User: My target is a PEBP family protein from Actinomycetota: MTRPTPPNPYDFLPELPELKVVSDDVRDGDRLSEAQLASGGNLSPALSWEPGPEGTASYAVTCFDPDAPTPGGVWHWILADIPPHVHGLPAGGEPGTGRELLNDLGSLGFVGAAPPAGDREHRYIFAVHALGVDGLPVDQQTPAALVGFHLTVNSLARGAITGLARTAGQGE

The starting design is a 66-residue minibinder: SVREIFKELLERYKRGDISPREFFEEFRRRAANEGEDAEWFLRFFEKAGRGLDELDEAFRRFFRRR

Predicted starting complex, target first:
């Protein structure tokens, strides 16, 4: 099956000032390590980011897979309401920092990469969103895609790094 | 362009002139005229709009039962 390669969603949204985002666990454009795979460590990567522009009242961190065979992609991680003085998270997150929200895999917080066996390589876009509000008007029952809308409309700046993952098909 | 449509609707939303549902409905209608590059975003926003319907349905079940 040769479904079209979807765009990076952030290429079609209004341009925002860029936040530099770095990680000791994910290099932009490289394959994810076993630590970030659902079948492996299932551990969110460490992230660090530049302070957002004036008016930043909170940050959110997400992981989004646009390459999933599910229309509209799959959200693997949404962490919101991170205080504006916080500019990084350790691997696995920091208890009490931010509010873990519903992902598209039926849980709160992070679920590691799990591309279907034999599928093409998937992108896992780790994004940091500087927001002009101190809390999103959402809760832990709000579907991930709707939280994504609220992130989009409240973003003052955004940065991202992309990790890649593929699960070999049987007989490969 | 899809960006211009989104930016215009975002300004209206931030002013309180439209609701999230009105945003999604208008974006879907106007972006349909922007050609193939907008198709994935139309699907993406349709998914977010469906999220609103799911919350509305849960709200009706929870608060309108008698």
């Amino acid at each position: 099956m040769t479904r079209p390669t979807p765009p990076n969603p952030y290429d079609f949204l209004p341009e925002l000032p860029e936040l530099k985002v770095v990680s000791d666990d994910v290099r932009d454009g490289d394959r994810l390590s076993e630590a970030q795979l659902a079948s492996g460590g299932n551990l969110s990567p460490a992230l660090s980011w530049e302070p957002g522009p004036e008016g930043t009242a909170s940050y959110a961190v997400t992981c989004f897979d646009p390459d999933a065979p599910t229309p509209g992609g799959v959200w693997h991680w949404i962490l919101a309401d991170i205080p504006p003085h916080v500019h990084g998270l350790p691997a696995g997150g920091e208890p009490g920092t931010g509010r873990e929200l519903l992902n598209d895999l039926g849980s709160l917080g992070f679920v590691g990469a799990a591309p279907p066996a034999g599928d093409r390589e998937h992108r896992y876009i780790f994004a940091v969103h500087a927001l002009g509000v101190d809390g999103l008007p959402v809760d832990q029952q709000t579907p991930a895609a709707l939280v994504g809308f609220h992130l989009t409309v409240n973003s003052l700046a955004r940065g991202a790094i992309t990790g890649l993952a593929r699960t070999a098909g049987q007989g490969e | 362009s899809v960006r211009e449509i989104f930016k215009e609707l975002l300004e209206r939303y931030k002013r309180g002139d439209i609701s999230p549902r009105e945003f999604f409905e208008e974006f879907r209608r106007r972006a349909a005229n922007e050609g193939e590059d907008a198709e994935w975003f139309l699907r993406f926003f349709e998914k977010a709009g469906r999220g609103l319907d799911e919350l509305d349905e849960a709200f009706r079940r929870f608060f309108r039962r008698r």

How does it sit on the target?

Reply: The predictions give it no reliable placement. All structures here are computed rather than measured, as is every verdict on whether a substitution strengthens, weakens or maintains binding.

User: What does Pro20 to Gly do in the binder's second helix?

Reply: With no settled pose, Pro20 has no known partner. The variant ranks about the same and still lacks a clear placement, so the starting design remains the current lead.

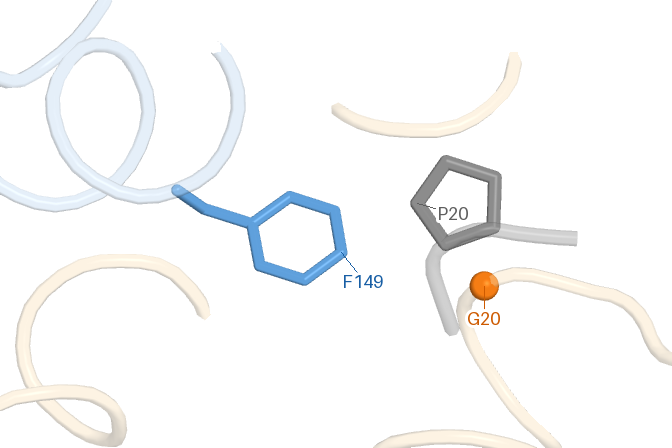
Pro20 to Gly near target Phe149, with the old side chain gray, the new one orange and target residues blue. Throughout, dashed lines are the polar contacts of just the one model drawn; some don't hold up in repeat predictions, and the text doesn't count them.

User: What about Val2 to Ile, Ala58 to Pro and Phe62 to Asn together?

Reply: Val2 is in helix 1 and the others are in helix 4, all without defined contacts. The trio ranks better and becomes the current lead. Ile2 grazes the target's Phe12, while Pro58 and Asn62 make no consistent contact. Isoleucine's extra carbon may help it reach the ring, but no single substitution can be credited.

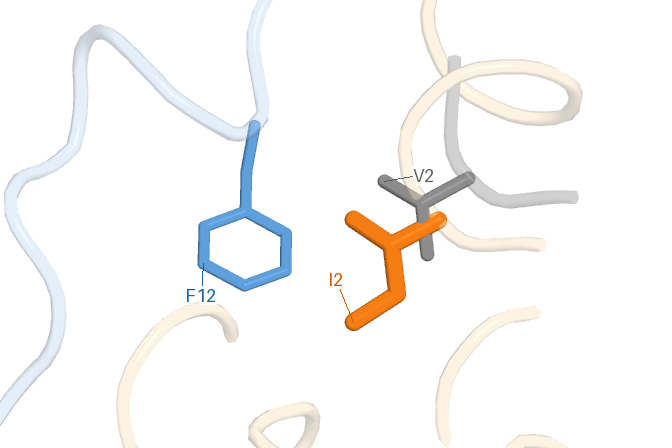
Val2 to Ile with target Phe12.

User: And Lys7 to Thr?

Reply: Lys7, in helix 1, only brushes the target's Pro14. The substitution brings a large predicted gain and is carried forward. Thr7 rests against Pro14, and binder Phe41 now meets target Leu13. A short, branched side chain probably fits the proline ring better than a long, charged one.

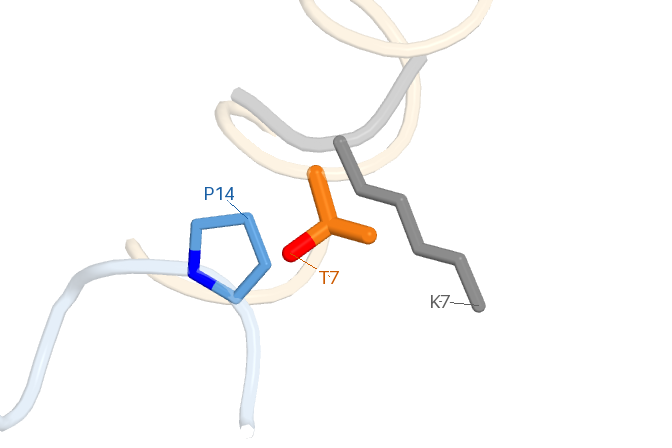
Lys7 to Thr with target Pro14.

User: What happens with Leu10 to Tyr, Phe23 to Tyr and Ala48 to Ser?

Reply: These lie in helices 1, 2 and 3, against the target's Pro14, Phe149 and Pro143 respectively. The variant ranks far lower, and its placement becomes uncertain. Each substitution adds a hydroxyl at a nonpolar contact, which may be costly to bury, though their effects cannot be separated.

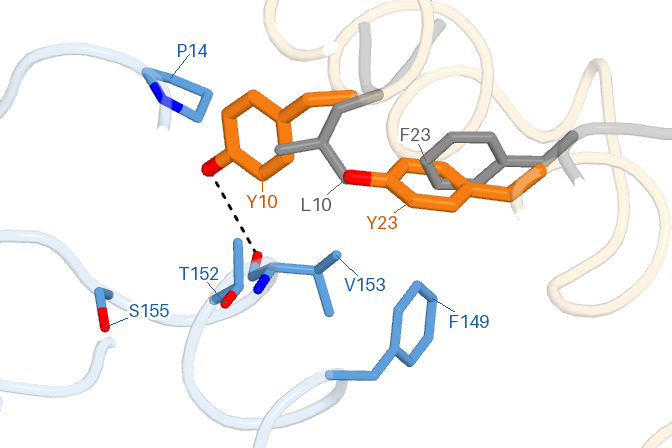
Leu10 to Tyr and Phe23 to Tyr, with target residues including Pro14 and Phe149.

User: How does Arg43 to Asp fare?

Reply: Arg43, in helix 3, leans on the target's Pro71. Predicted affinity falls. Asp43 keeps that contact, but binder Thr7 and Leu10 leave target Pro14, and binder Asp37 leaves target Pro7. The binder seems to shift toward the target's Leu146, Phe149 and Val153, and its new contacts there apparently do not compensate.

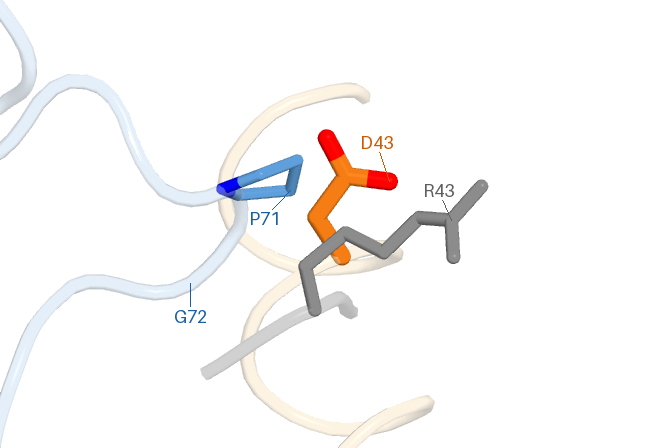
Arg43 to Asp with target Pro71 and Gly72.

User: Suppose a round combines Ile2 to Val, Glu36 to Leu and Arg43 to His?

Reply: Ile2 lies against the target's Phe12, Glu36 in helix 3 skims its Pro4, and Arg43 meets its Pro71. The result is a large predicted loss. His43 retains Pro71, but Val2 hardly reaches Phe12 and Leu36 has no stable partner. The same contacts with target Pro14 and Pro7 disappear, suggesting a looser hold on the target's N-terminal stretch.

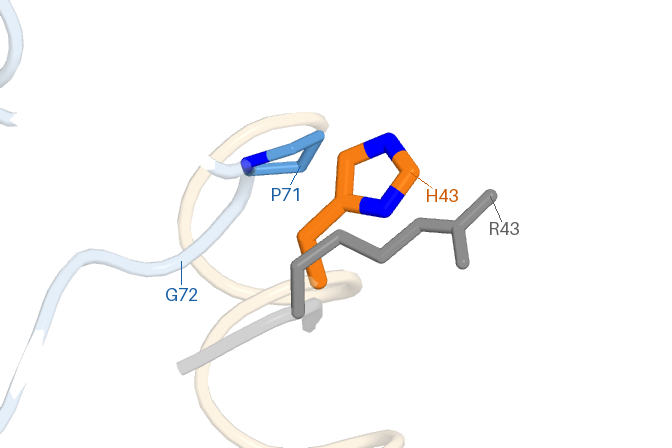
Arg43 to His with target Pro71 and Gly72.

User: What about Arg28 to Lys?

Reply: Arg28, in helix 2, has no regular contact with the target. The variant ranks far worse. Lys28 has none either, yet binder Arg3 loses target Phe12 and binder Thr7 loses target Pro14. The local contacts do not explain why helix 1 is affected.

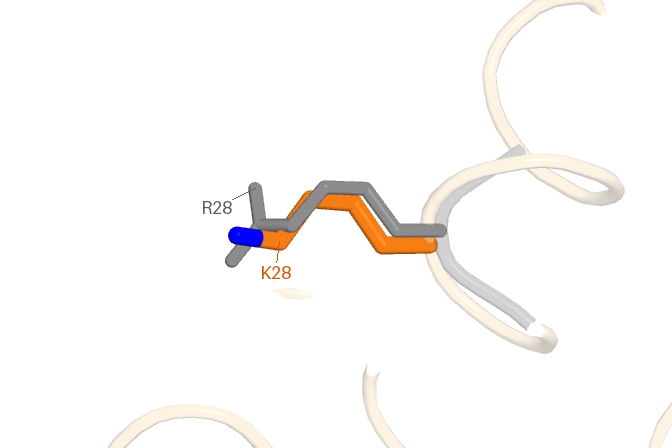
Arg28 to Lys, with no target residue near enough to draw.

User: And Arg66 to Gln?

Reply: Arg66 is the binder's C-terminal residue and does not engage the target. This is expected to reduce affinity. Gln66 also stays clear, and binder Phe59 gains a contact with target His150, so the cause is not apparent.

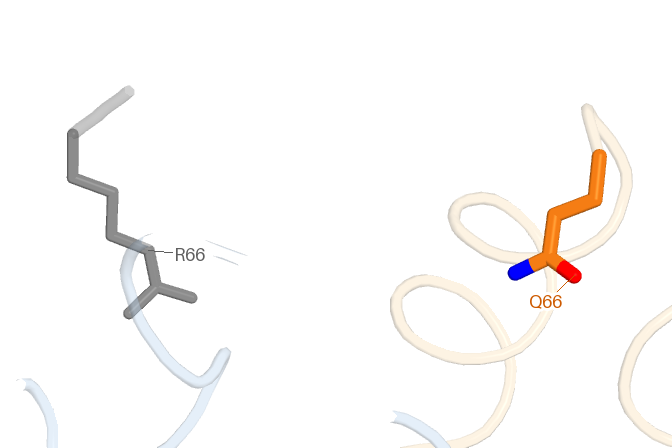
Arg66 to Gln, with the old binder overlaid on the new pose and no target residue nearby.

User: What do Ala31 to Leu and Phe45 to Trp do?

Reply: Ala31, in helix 2, has no target partner, while Phe45, in helix 3, touches the target's Leu13 and Phe149. The pair ranks higher and becomes the current lead. Trp45 trades Leu13 for target Gly148 and keeps Phe149. Binder Leu10, Glu36 and Ala48 settle against target Phe149, Pro4 and Leu146 respectively, though binder Phe41 loses target Pro9.

Glycine has no side chain, so the larger ring plausibly fills the space above it. Leu31 stays off the interface but might stabilize the fold, so the credit cannot be divided.

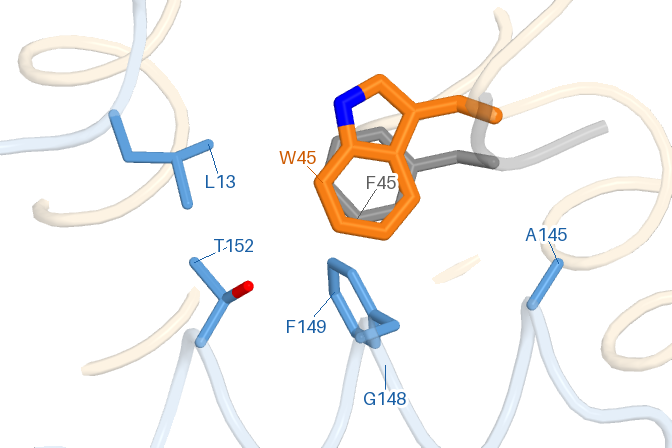
Phe45 to Trp with target residues including Leu13, Gly148 and Phe149.

User: What does Arg66 to Gln do on this lead?

Reply: Arg66 still has no target partner. This time predicted affinity holds about level, and the lead stands. Gln66 remains out of contact, so the earlier loss may reflect that particular background or variability in the predictions.

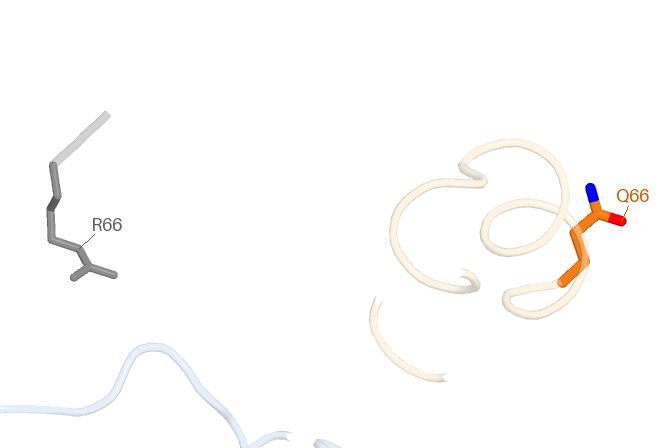
Arg66 to Gln, with the old binder superimposed on the new pose and no target residue in range.

User: How about Phe24 to Met, Phe44 to Asn and Leu52 to Met?

Reply: Phe24, in helix 2, meets the target's Phe149. In helix 3, Phe44 nestles among its Pro9, Phe64 and Trp75, and Leu52 touches its Leu146. Predicted affinity falls sharply, and no dependable pose remains. Putting a small polar amide into that aromatic cluster is a likely cause, but the methionines may contribute.

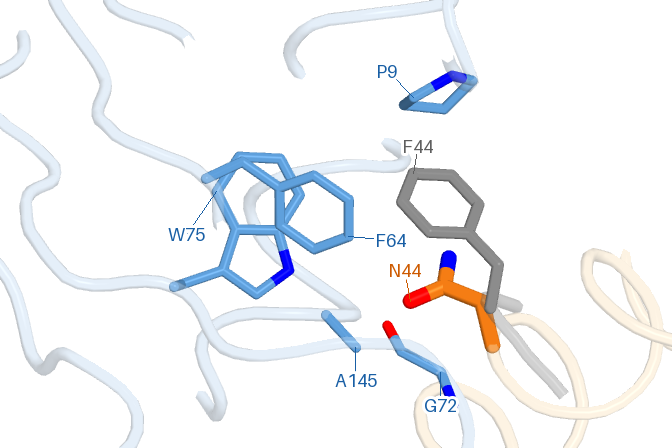
Phe44 to Asn with target residues including Pro9, Phe64 and Trp75.

User: And Lys14 to Tyr, Leu52 to Gln and Arg66 to Tyr?

Reply: Lys14, in helix 1, grazes the target's Val153, Leu52 rests on its Leu146, and Arg66 is free. The combination ranks far lower. Tyr14 lies against Val153 and hydrogen-bonds to its backbone, but Gln52 lets go of Leu146 and Tyr66 finds no partner. Binder Thr7 and Leu10 also lose target Pro14 and Phe149 respectively. The lost nonpolar packing may outweigh the new bond.

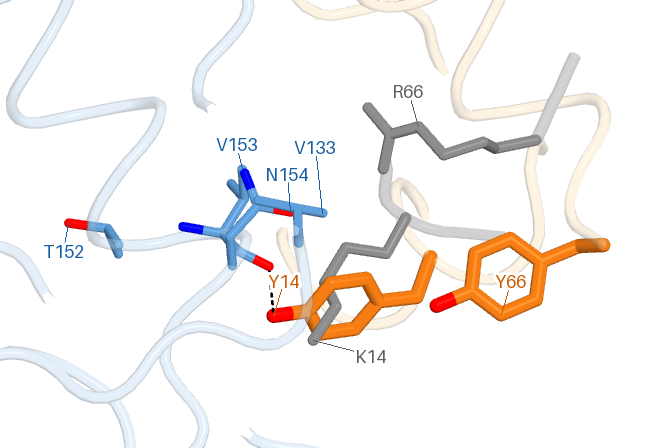
Lys14 to Tyr and Arg66 to Tyr, with target residues including Val153.

User: What about Arg43 to Tyr alone?

Reply: Arg43 again starts against the target's Pro71. The substitution is expected to reduce affinity greatly. Tyr43 covers target Pro71 and Gly72 and hydrogen-bonds to the backbone of target Thr70. However, binder Arg3 loses its packing with target Asp11 and Phe12, and binder Thr7 leaves target Pro14. Engaging this loop more closely may pull helix 1 out of position.

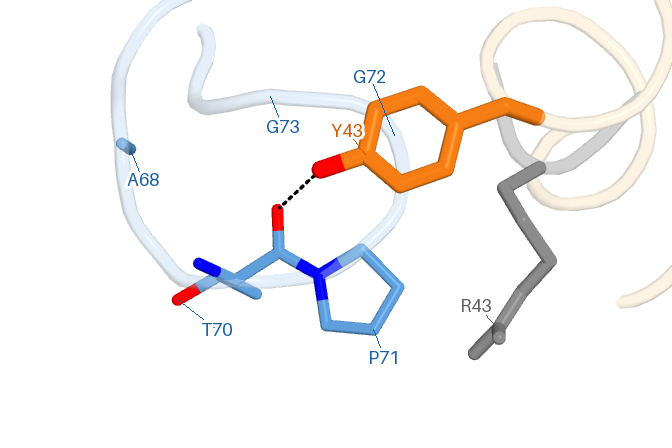
Arg43 to Tyr with target residues including Thr70, Pro71 and Gly72.

User: What follows from Tyr13 to Phe, Arg28 to Gln and Arg43 to Ala?

Reply: Tyr13, in helix 1, touches the target's Phe149 and Val153, Arg28 has no partner, and Arg43 meets its Pro71. The ranking is essentially unchanged, so the lead stays. Phe13 and Ala43 preserve those contacts, and Gln28 makes none. Unless opposing effects cancel, neither the hydroxyl nor either arginine is essential, so the earlier losses at 28 and 43 probably involve more than removing arginine.

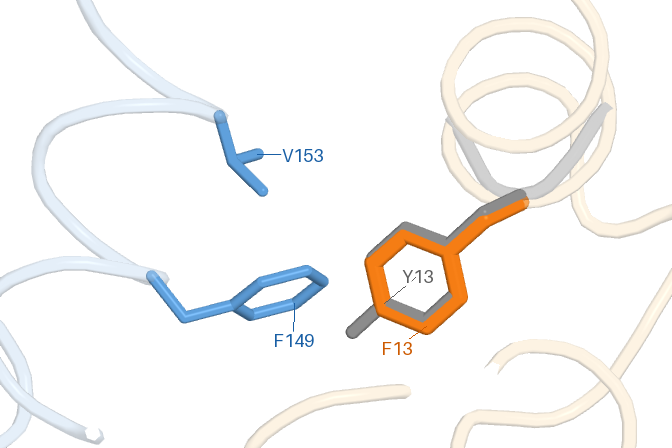
Tyr13 to Phe with target Phe149 and Val153.

User: And Leu55 to Gln?

Reply: Leu55, in the loop after helix 3, sits against the target's Leu146. Predicted affinity is roughly preserved, and the lead is kept. Gln55 hydrogen-bonds to target His150 and the backbone of target Pro137, while both it and binder Ala48 lose Leu146. Polar contacts seem to offset the lost packing.

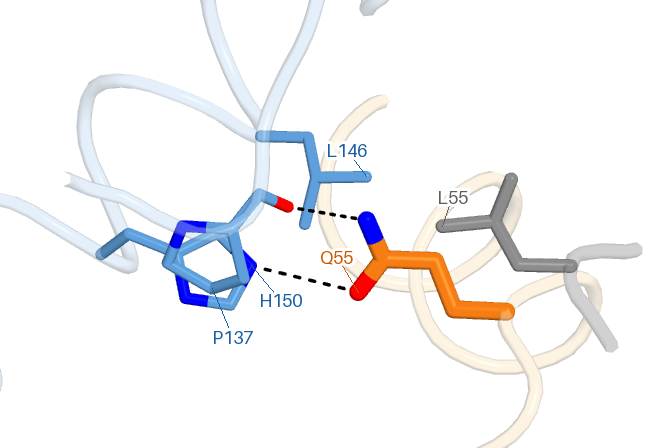
Leu55 to Gln with target Pro137, Leu146 and His150.

User: What about Leu10 to Gly with Lys14 to Ile?

Reply: Leu10 bridges the target's Pro14 and Phe149, and Lys14 brushes its Val153. This round gives a large predicted loss. Ile14 sits against Val153, but Gly10 merely skims that residue, and binder Thr7 leaves target Pro14. Glycine removes the bridging side chain and tends to destabilize helices, making it the likelier cause, though it is not isolated.

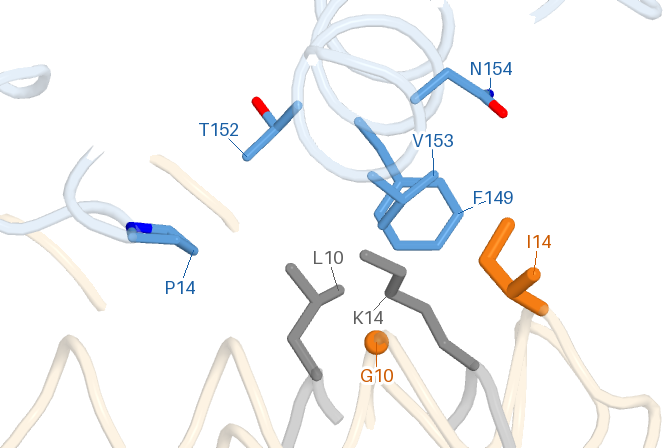
Leu10 to Gly and Lys14 to Ile, with target residues including Pro14, Phe149 and Val153.

User: Which design comes out best overall?

Reply: The one carrying Val2 to Ile, Lys7 to Thr, Ala31 to Leu, Phe45 to Trp, Ala58 to Pro and Phe62 to Asn. It ranks far better than the start and has a confidently predicted interface: SIREIFTELLERYKRGDISPREFFEEFRRRLANEGEDAEWFLRFWEKAGRGLDELDEPFRRNFRRR

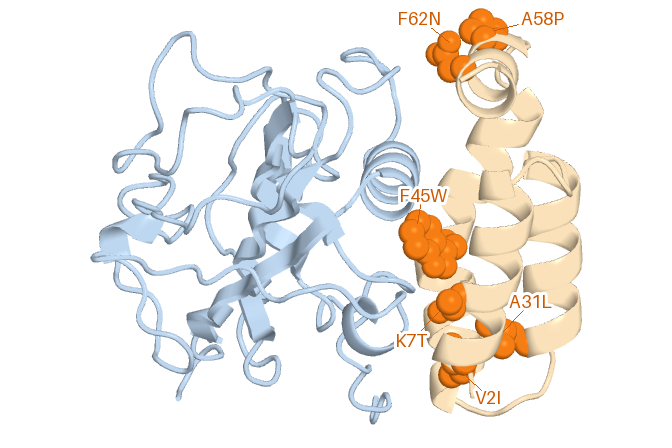
The whole final complex, with the target pale blue, the binder pale orange and side chains differing from the start as orange spheres.

User: So what does this target want from a binder?

Reply: The predictions favor broad nonpolar packing, mainly from helices 1 and 3. Binder Ile2, Phe6, Thr7, Leu10 and Phe41 cover the target's Phe12 to Pro14, while binder Arg3 hydrogen-bonds to the backbone of target Asp11 and Leu13. Compact threonine at 7 is the clearest single gain, and many losing variants give up its contact with target Pro14.

Aromatic side chains suit binder positions 13, 23, 24 and 45 around target Phe149, and positions 40 and 44 by target Pro9 and Phe64. Binder Ala48 and Leu52 supply nonpolar contact with target Leu146, and binder Lys47 forms a salt bridge with target Asp104. Several of these roles rest on the modelled structure alone or on combined substitutions.

Position 55 tolerates glutamine, and position 43 appears to accept alanine as well as arginine. The predictions argue against Asp or Tyr at 43, Lys at 28, combinations that make the nonpolar core polar or strip out its side chains, and new contacts gained at the cost of helix 1's hold on the target's Phe12 and Pro14.